# Point mutations at the interface of a minibinder and a DUF4426 protein

The target is a DUF4426 domain-containing protein from Gammaproteobacteria: MKTAWISCLLALLLTLPLRAEQMKELGPWQVHYSAFNSSFLTPEVAKAYGLERSRYNGIVNIAVQNKQGVAQAVGISGEAKNLTGTIRNLSFQEVKEGDAIYYLAVLPYRNEDTYQFTLKIMGEGQQQTLTFQQTFYVD

The starting design is a helical minibinder of 65 residues: LKKLEKKFQSLLKEFKKDPKKALKVVIKGIEALQQFVKETKDEEEIKQAYSLYEEFAEELQELMQ

This is the structural model for those sequences.
């Protein structure tokens, strides 16, 4: 009887890892995405890539890998639209770090802005669309 | 909270083995903090999580110099 209870607890702990990993499979790619306040970057990292640390600027990070986990260089364009109708076009900077390739864009925001992202990823003769949402906080 | 601290220590260890991965380590640290904050109801644990991140970020900054 106690074994069944433990199994129910484990199942509960494993259900709906909705927030565990920010990744979508899009065609031949595994696309990792995250967005965060630029002030979480360490000063040296921010300086190395010409990023300003500010409680009013977000960083949008996109990393594209193939199915074998190998970083892919791609073209990325797109926009972020908040709930009040503000549209911001994103300009992504490619950053190569060891074997990794990151695409970083700066997004100004106000406290509790929620942005819907619509990004076009282009490469290898194909195009995929990534959509996701992020709420930002000023602290 | 112990799992988050172990994650930060693991990331610092990864950076020491391959210092070329500073951006990766920072982003992974930020993502781990974000996930913990989303999953945790206790405000005191959230406050402690931010403090752990600050310690992690300070250590990483010093290792980069």
């Amino acid at each position: 009887m106690k074994t069944a209870w433990i199994s129910c607890l484990l199942a509960l702990l494993l259900t709906l890892p909705l927030r565990a990993e920010q990744m979508k499979e899009l065609g031949p790619w595994q696309v990792h995405y995250s967005a965060f306040n630029s002030s979480f970057l360490t000063p040296e990292v921010a300086k190395a890539y010409g990023l300003e640390r500010s409680r009013y600027n977000g960083i949008v990070n996109i990393a594209v890998q193939n199915k074998q986990g190998v970083a892919q260089a791609v073209g990325i364009s797109g926009e972020a639209k908040n709930l009040t109708g503000t549209i911001r076009n994103l300009s992504f900077q490619e950053v190569k770090e060891g074997d990794a390739i990151y695409y970083l864009a700066v997004l100004p925001y106000r406290n509790e802005d929620t942005y819907q992202f619509t990004l076009k990823i282009m490469g290898e003769g194909q195009q995929q669309t990534l959509t996701f949402q992020q709420t930002f906080y000023v602290d | 909270l112990k799992k988050l601290e172990k994650k930060f220590q693991s990331l610092l260890k990864e950076f020491k083995k391959d210092p070329k991965k500073a951006l990766k380590v920072v982003i992974k640290g930020i993502e781990a903090l974000q996930q913990f904050v989303k999953e945790t109801k206790d405000e005191e644990e959230i406050k402690q999580a931010y403090s752990l991140y600050e310690e992690f970020a300070e250590e990483l900054q010093e290792l980069m110099q």

The site spans target strand residues, including F36, V95, E97 and Y102, and a stretch of helix and loop from F40 to Y49. The binder's second helix lies across both parts, while its third helix meets target F40 and P43 to V45.

All structures are computed, and each mutation's effect is estimated from the modelled interface rather than measured. Mutations are always in the binder, and each variant is compared with the parent sequence, the best design up to that point.

## 1. Q35N

Q35, in the second helix, rests against target A20. Asparagine is predicted to be tolerated, and the parent stays as it is. The shorter amide only grazes target A20 and Q22, suggesting that the original packing contributes little.

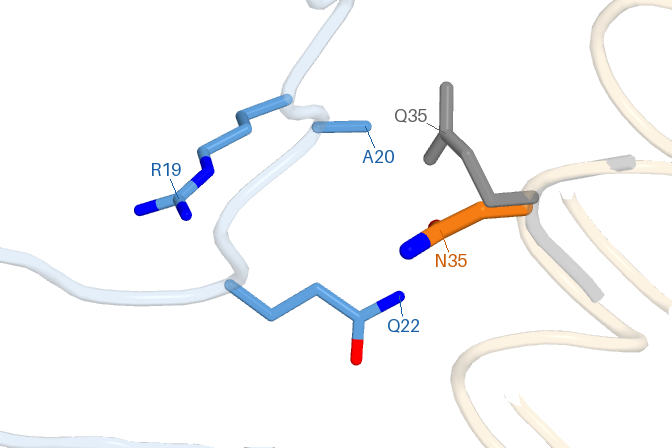
Q35N near target R19, A20 and Q22, with the old side chain gray, the new one orange and target residues blue. Only one of the repeated predictions is pictured each time, with dashes for its possible hydrogen bonds; the text goes by what most predictions agree on, which may be fewer bonds.

## 2. K24H

K24, near the start of the second helix, hydrogen bonds to target E97 through its backbone. With histidine, predicted affinity increases, and K24H is carried forward. H24 keeps the backbone bond and both packs against and hydrogen bonds to target Y102, while binder L23 gains contact with target L104. The benefit probably comes from a ring that can engage both the aromatic surface and the hydroxyl of tyrosine.

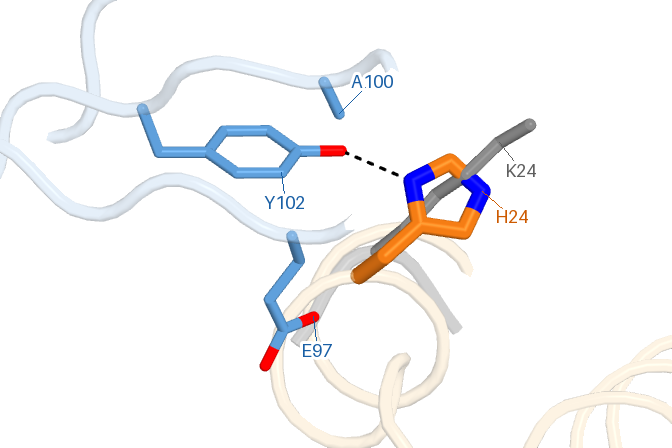
K24H with target E97, A100 and Y102.

## 3. K38R

K38, in the second helix, forms a salt bridge with target E21. Arginine leaves predicted affinity about the same and is not adopted. R38 loses the bridge and only brushes target A20 and Q22, so this charge pair appears dispensable.

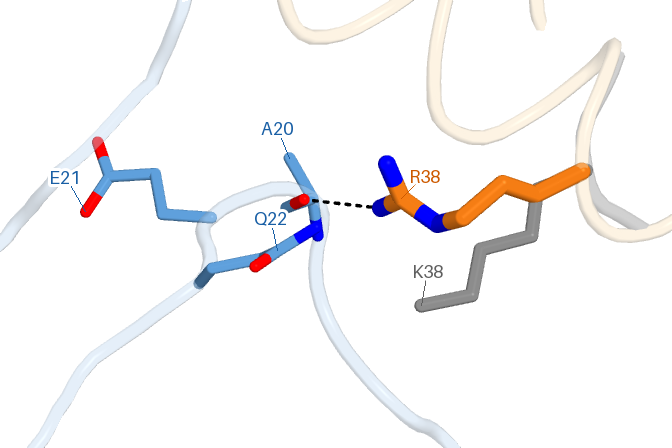
K38R beside target A20, E21 and Q22.

## 4. K28Q

K28, in the second helix, makes marginal contact with target Y102. The mutation is predicted to be neutral, and the parent keeps lysine. Q28 touches Y102 just as lightly, which suggests that the positive charge is not needed.

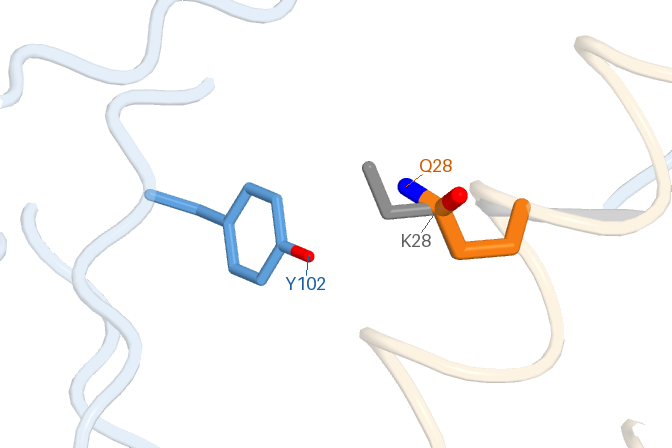
K28Q near target Y102.

## 5. L60G

L60, in the third helix, just reaches target T42. Predicted affinity decreases with glycine, so leucine stays. G60 has no stable target contact. Because glycine favors helices poorly, the cost may reflect a less steady third helix as well as the missing side chain.

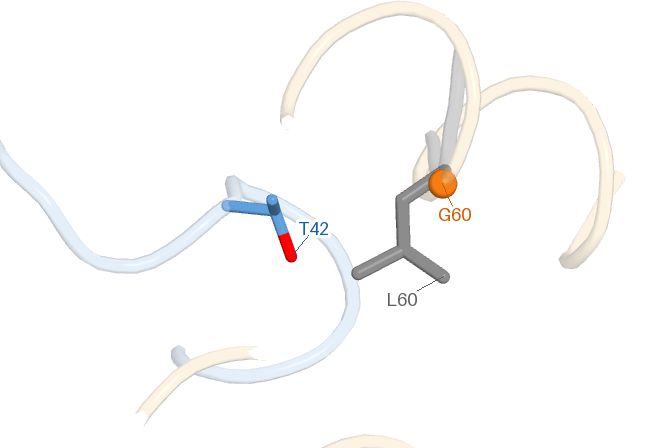
L60G near target T42.

## 6. K41D

K41 sits in a binder loop with no lasting contact to the target. Reversing its charge is predicted to be tolerated, and the parent is unchanged. D41 also stays clear of the target, which probably explains the indifference, although binder A22 loses its backbone bond to target E97.

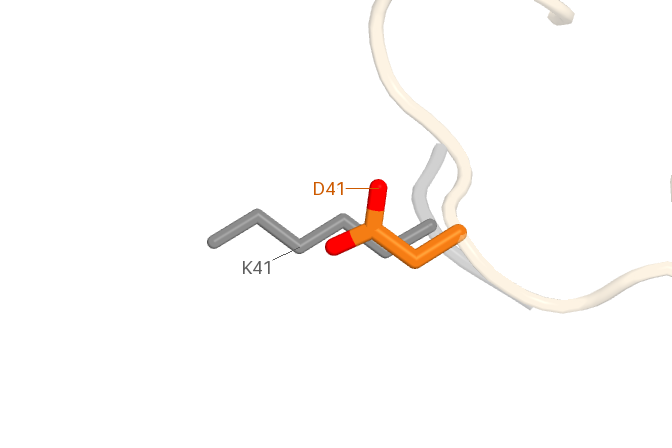
K41D, with no target residue close enough to be drawn.

## 7. I30K

I30, midway along the second helix, packs against target F36 and F40. Lysine is predicted to be severely damaging and is rejected. The variant cannot be placed reliably on the target, so its contacts are unknown. A likely cause is the cost of burying a charge against two nonpolar rings.

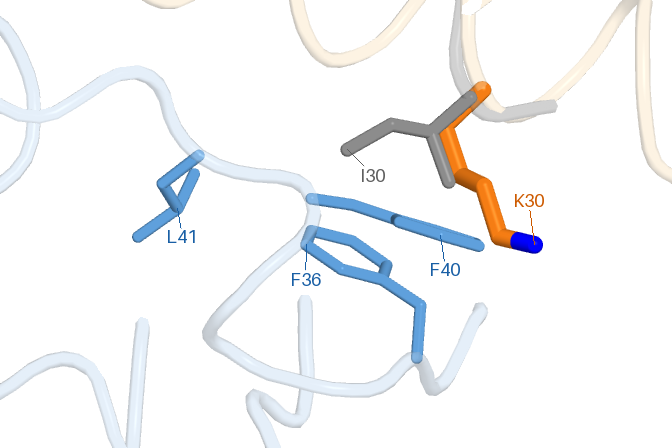
I30K with target F36, F40 and L41.

## 8. V26W

V26, in the second helix, lies against target L41. Predicted affinity decreases sharply with tryptophan, and the parent keeps valine. W26 reaches target L41, T42 and V45, and binder L23 and I27 gain contacts with target Y49 and F36, respectively. However, L23 leaves target V45, and binder Q61 loses its packing against target P43 and its bond to the E44 backbone. The large ring seems to wedge neighboring parts of the interface apart.

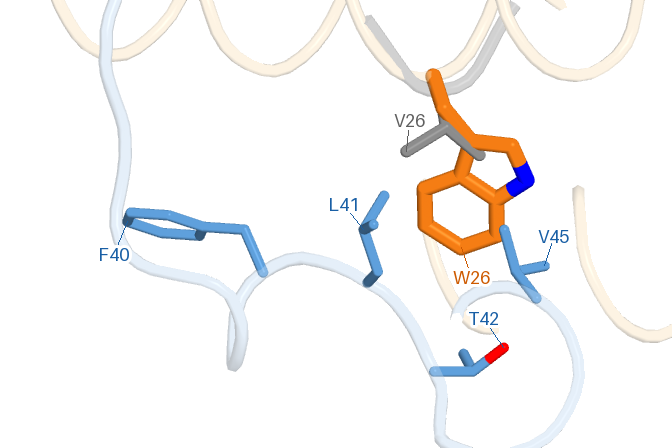
V26W among target F40, L41, T42 and V45.

## 9. L23I

L23, early in the second helix, nestles among target V45, Y49, V95, Y102 and L104, with its backbone bonded to E97. Isoleucine is predicted to be damaging and is not kept. I23 retains the backbone bond and packs against V45, Y49, E97 and L104, but loses V95 and Y102. Branching closer to the backbone probably fits this pocket less well.

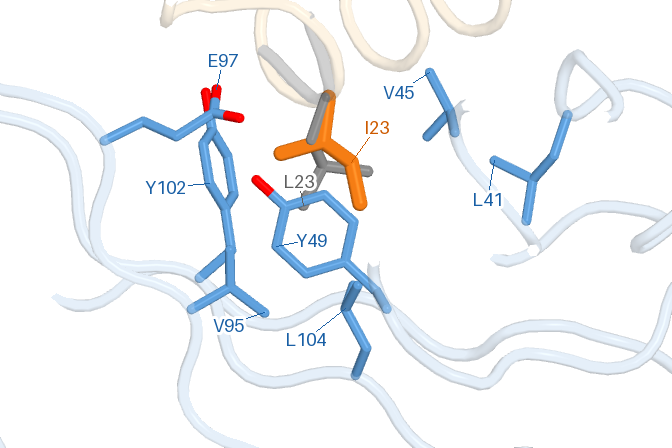
L23I with target V45, Y49, V95, E97, Y102 and L104.

## 10. L23K

Lysine now replaces the same leucine in its largely nonpolar pocket. Predicted affinity decreases greatly, and L23 remains. No dependable model of the complex emerges, but the pocket plausibly offers a charged amine too little to make up for lost hydration.

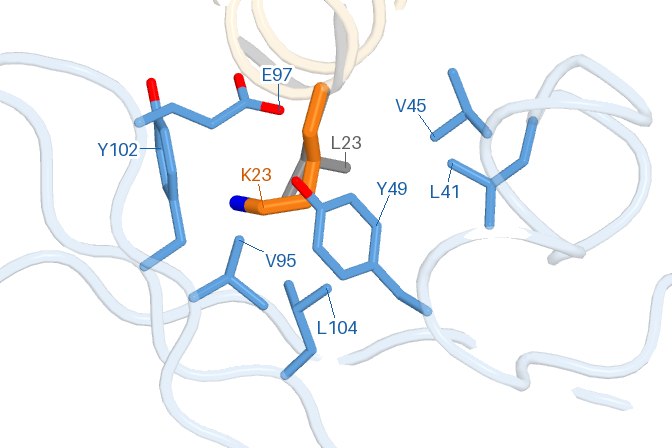
L23K laid onto the parent's pose, with target V45, Y49, V95, E97, Y102 and L104.

## 11. K28F

Phenylalanine replaces K28, which only skims target Y102. Predicted affinity decreases, and the variant is dropped. F28 finds no steady partner, while packing is lost between binder L23 and target L104 and between binder H24 and target Y102. Since glutamine is tolerated here, the likelier cause is disturbance by the rigid ring rather than loss of charge.

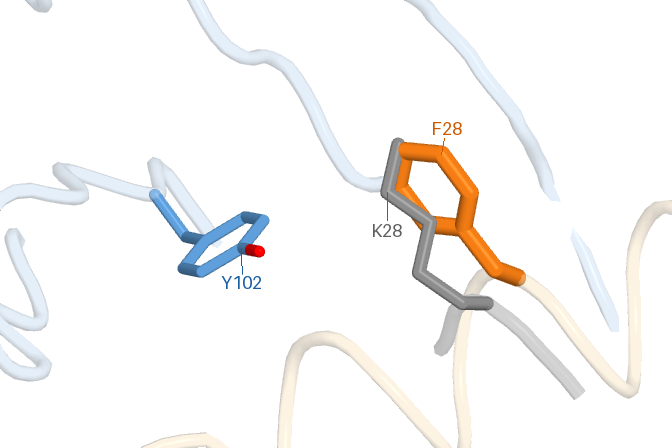
K28F near target Y102.

## 12. L23S

Serine shortens the L23 side chain that spans target V45, Y49, V95, Y102 and L104. The mutation is predicted to be highly damaging and is discarded. S23 keeps the backbone bond to target E97 and adds a side-chain bond to it, but the pocket packing disappears, and binder Q61 no longer packs against target E44. Together with isoleucine and lysine, serine points to a need for leucine's nonpolar volume and shape.

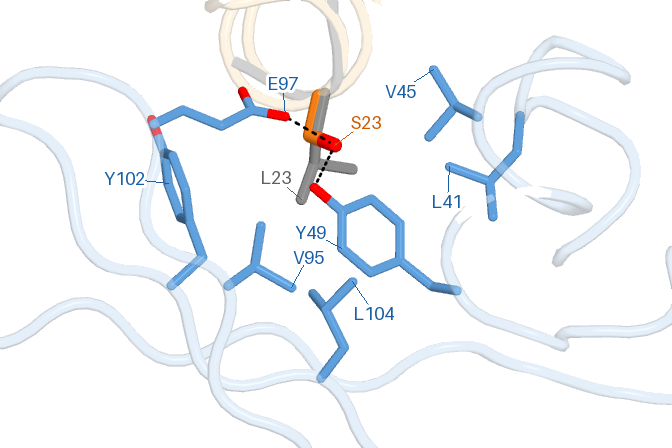
L23S with target V45, Y49, V95, E97, Y102 and L104.

## 13. Y53K

Y53, in the third helix, packs against target F40 and hydrogen bonds to its backbone. Lysine brings a large decrease in predicted affinity, so tyrosine is retained. K53 hardly reaches F40, binder L33 and Y50 lose it too, and binder Q61 loses its bond to the target E44 backbone. The tyrosine appears to organize the whole cluster around F40.

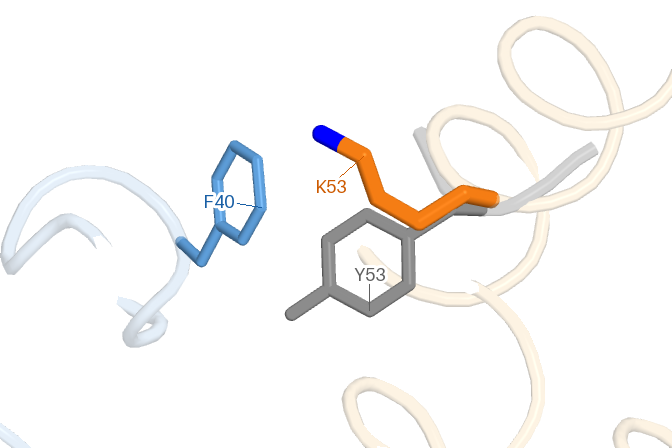
Y53K beside target F40.

## 14. K21N

K21, in the loop before the second helix, lightly touches target E97. Asparagine is predicted to be damaging, and the parent stands. N21 grazes target E97 and G98, and binder I27 gains packing against target F36. These contacts do not explain the decline, though a lost attraction between lysine and E97 may contribute.

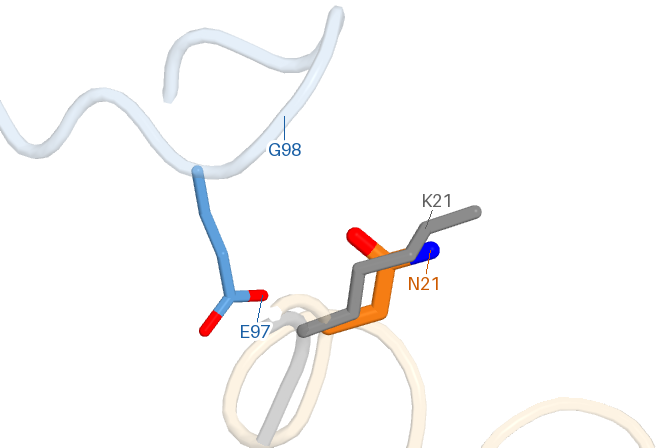
K21N near target E97 and G98.

## 15. V26H

Histidine takes the place of V26 against target L41. Predicted affinity decreases steeply, and the mutation is not adopted. H26 packs against target L41, T42 and V45 and hydrogen bonds to both the backbone and side chain of T42. As with tryptophan, binder Q61 loses target P43 and its bond to the E44 backbone, suggesting that a ring crowds this site even when it forms hydrogen bonds.

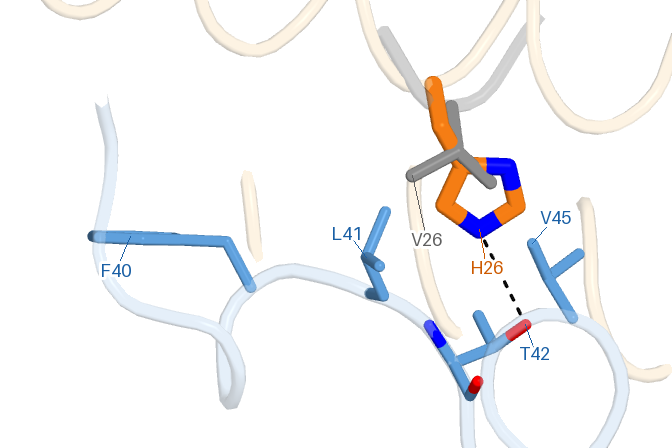
V26H among target F40, L41, T42 and V45.

## 16. V26N

This variant exchanges V26, whose packing partner is target L41, for asparagine. The mutation is predicted to be advantageous and joins K24H in the parent sequence. N26 hydrogen bonds to the backbone of target F40 and T42 and packs against L41 and V45. Binder I27 gains target F36, while binder L60 packs against target T42 and binder Q61 hydrogen bonds to it. The compact amide probably satisfies the target backbone without the crowding caused by either ring.

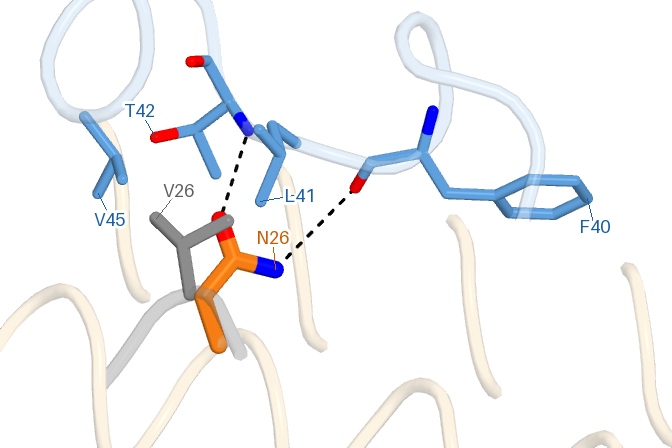
V26N among target F40, L41, T42 and V45.

## 17. M64Q

M64, at the end of the third helix, rests on target E44 and V45. Predicted affinity increases with glutamine, and M64Q is carried forward. Q64 still packs against E44 and hydrogen bonds to target T42, although it gives up V45 and binder I27 loses target F36. A polar side chain may suit this polar edge better than methionine does.

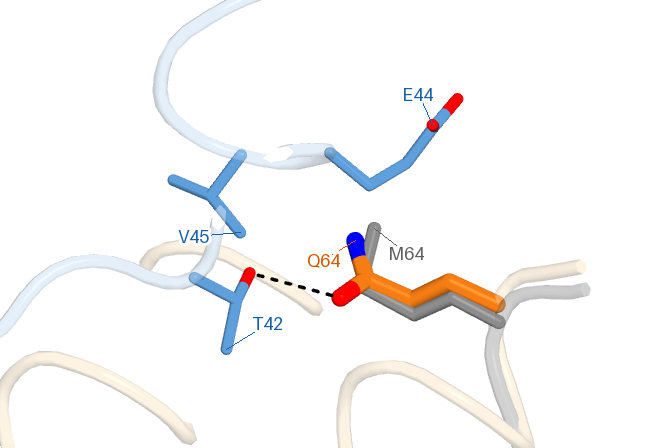
M64Q with target T42, E44 and V45.

## 18. Q64S

Serine replaces Q64, which bonds to target T42 and lies against E44. The mutation is predicted to be tolerated, and the parent keeps glutamine. S64 contacts E44 without the T42 bond, so that bond is unlikely to be the main advantage over methionine. The polarity shared by glutamine and serine is a more consistent explanation.

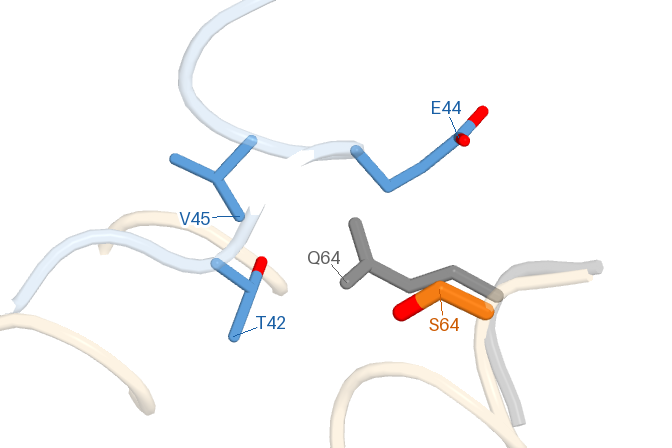
Q64S with target T42, E44 and V45.

## Final design

The best design carries K24H+V26N+M64Q, and its predicted affinity is far above that of the start: LKKLEKKFQSLLKEFKKDPKKALHVNIKGIEALQQFVKETKDEEEIKQAYSLYEEFAEELQELQQ

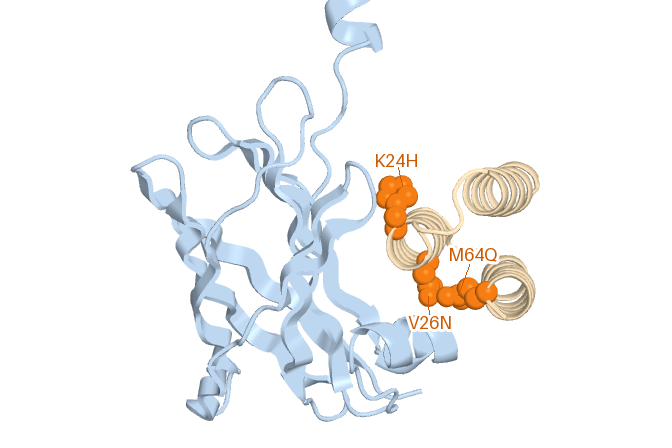
The final complex, with the target pale blue, the binder pale orange and the side chains of K24H+V26N+M64Q as orange spheres.

## What the target wants from a binder

The final interface is modelled with confidence, and the predictions favor two nonpolar anchors. One is leucine at binder position 23, filling the pocket of target V45, Y49, V95, Y102 and L104. The other surrounds target F40, with an aliphatic I30 and an aromatic, hydrogen-bonding Y53 from the binder, joined by L33 and Y50.

Around these anchors, the predictions favor well-fitted polar residues in the binder: histidine at 24 against target Y102, a compact asparagine at 26 against the backbone of target F40 and T42, and glutamine or serine at 64 beside target E44. They also favor keeping binder K21 and L60, despite the light contacts each makes when tested. Binder positions 35, 38 and 41 tolerate the one substitution tried at each.

The predictions disfavor lysine in either anchor, a smaller or differently branched residue at 23, rings at 26 or 28, and glycine at 60. Extra contacts at one position are a poor trade when they dislodge neighboring ones.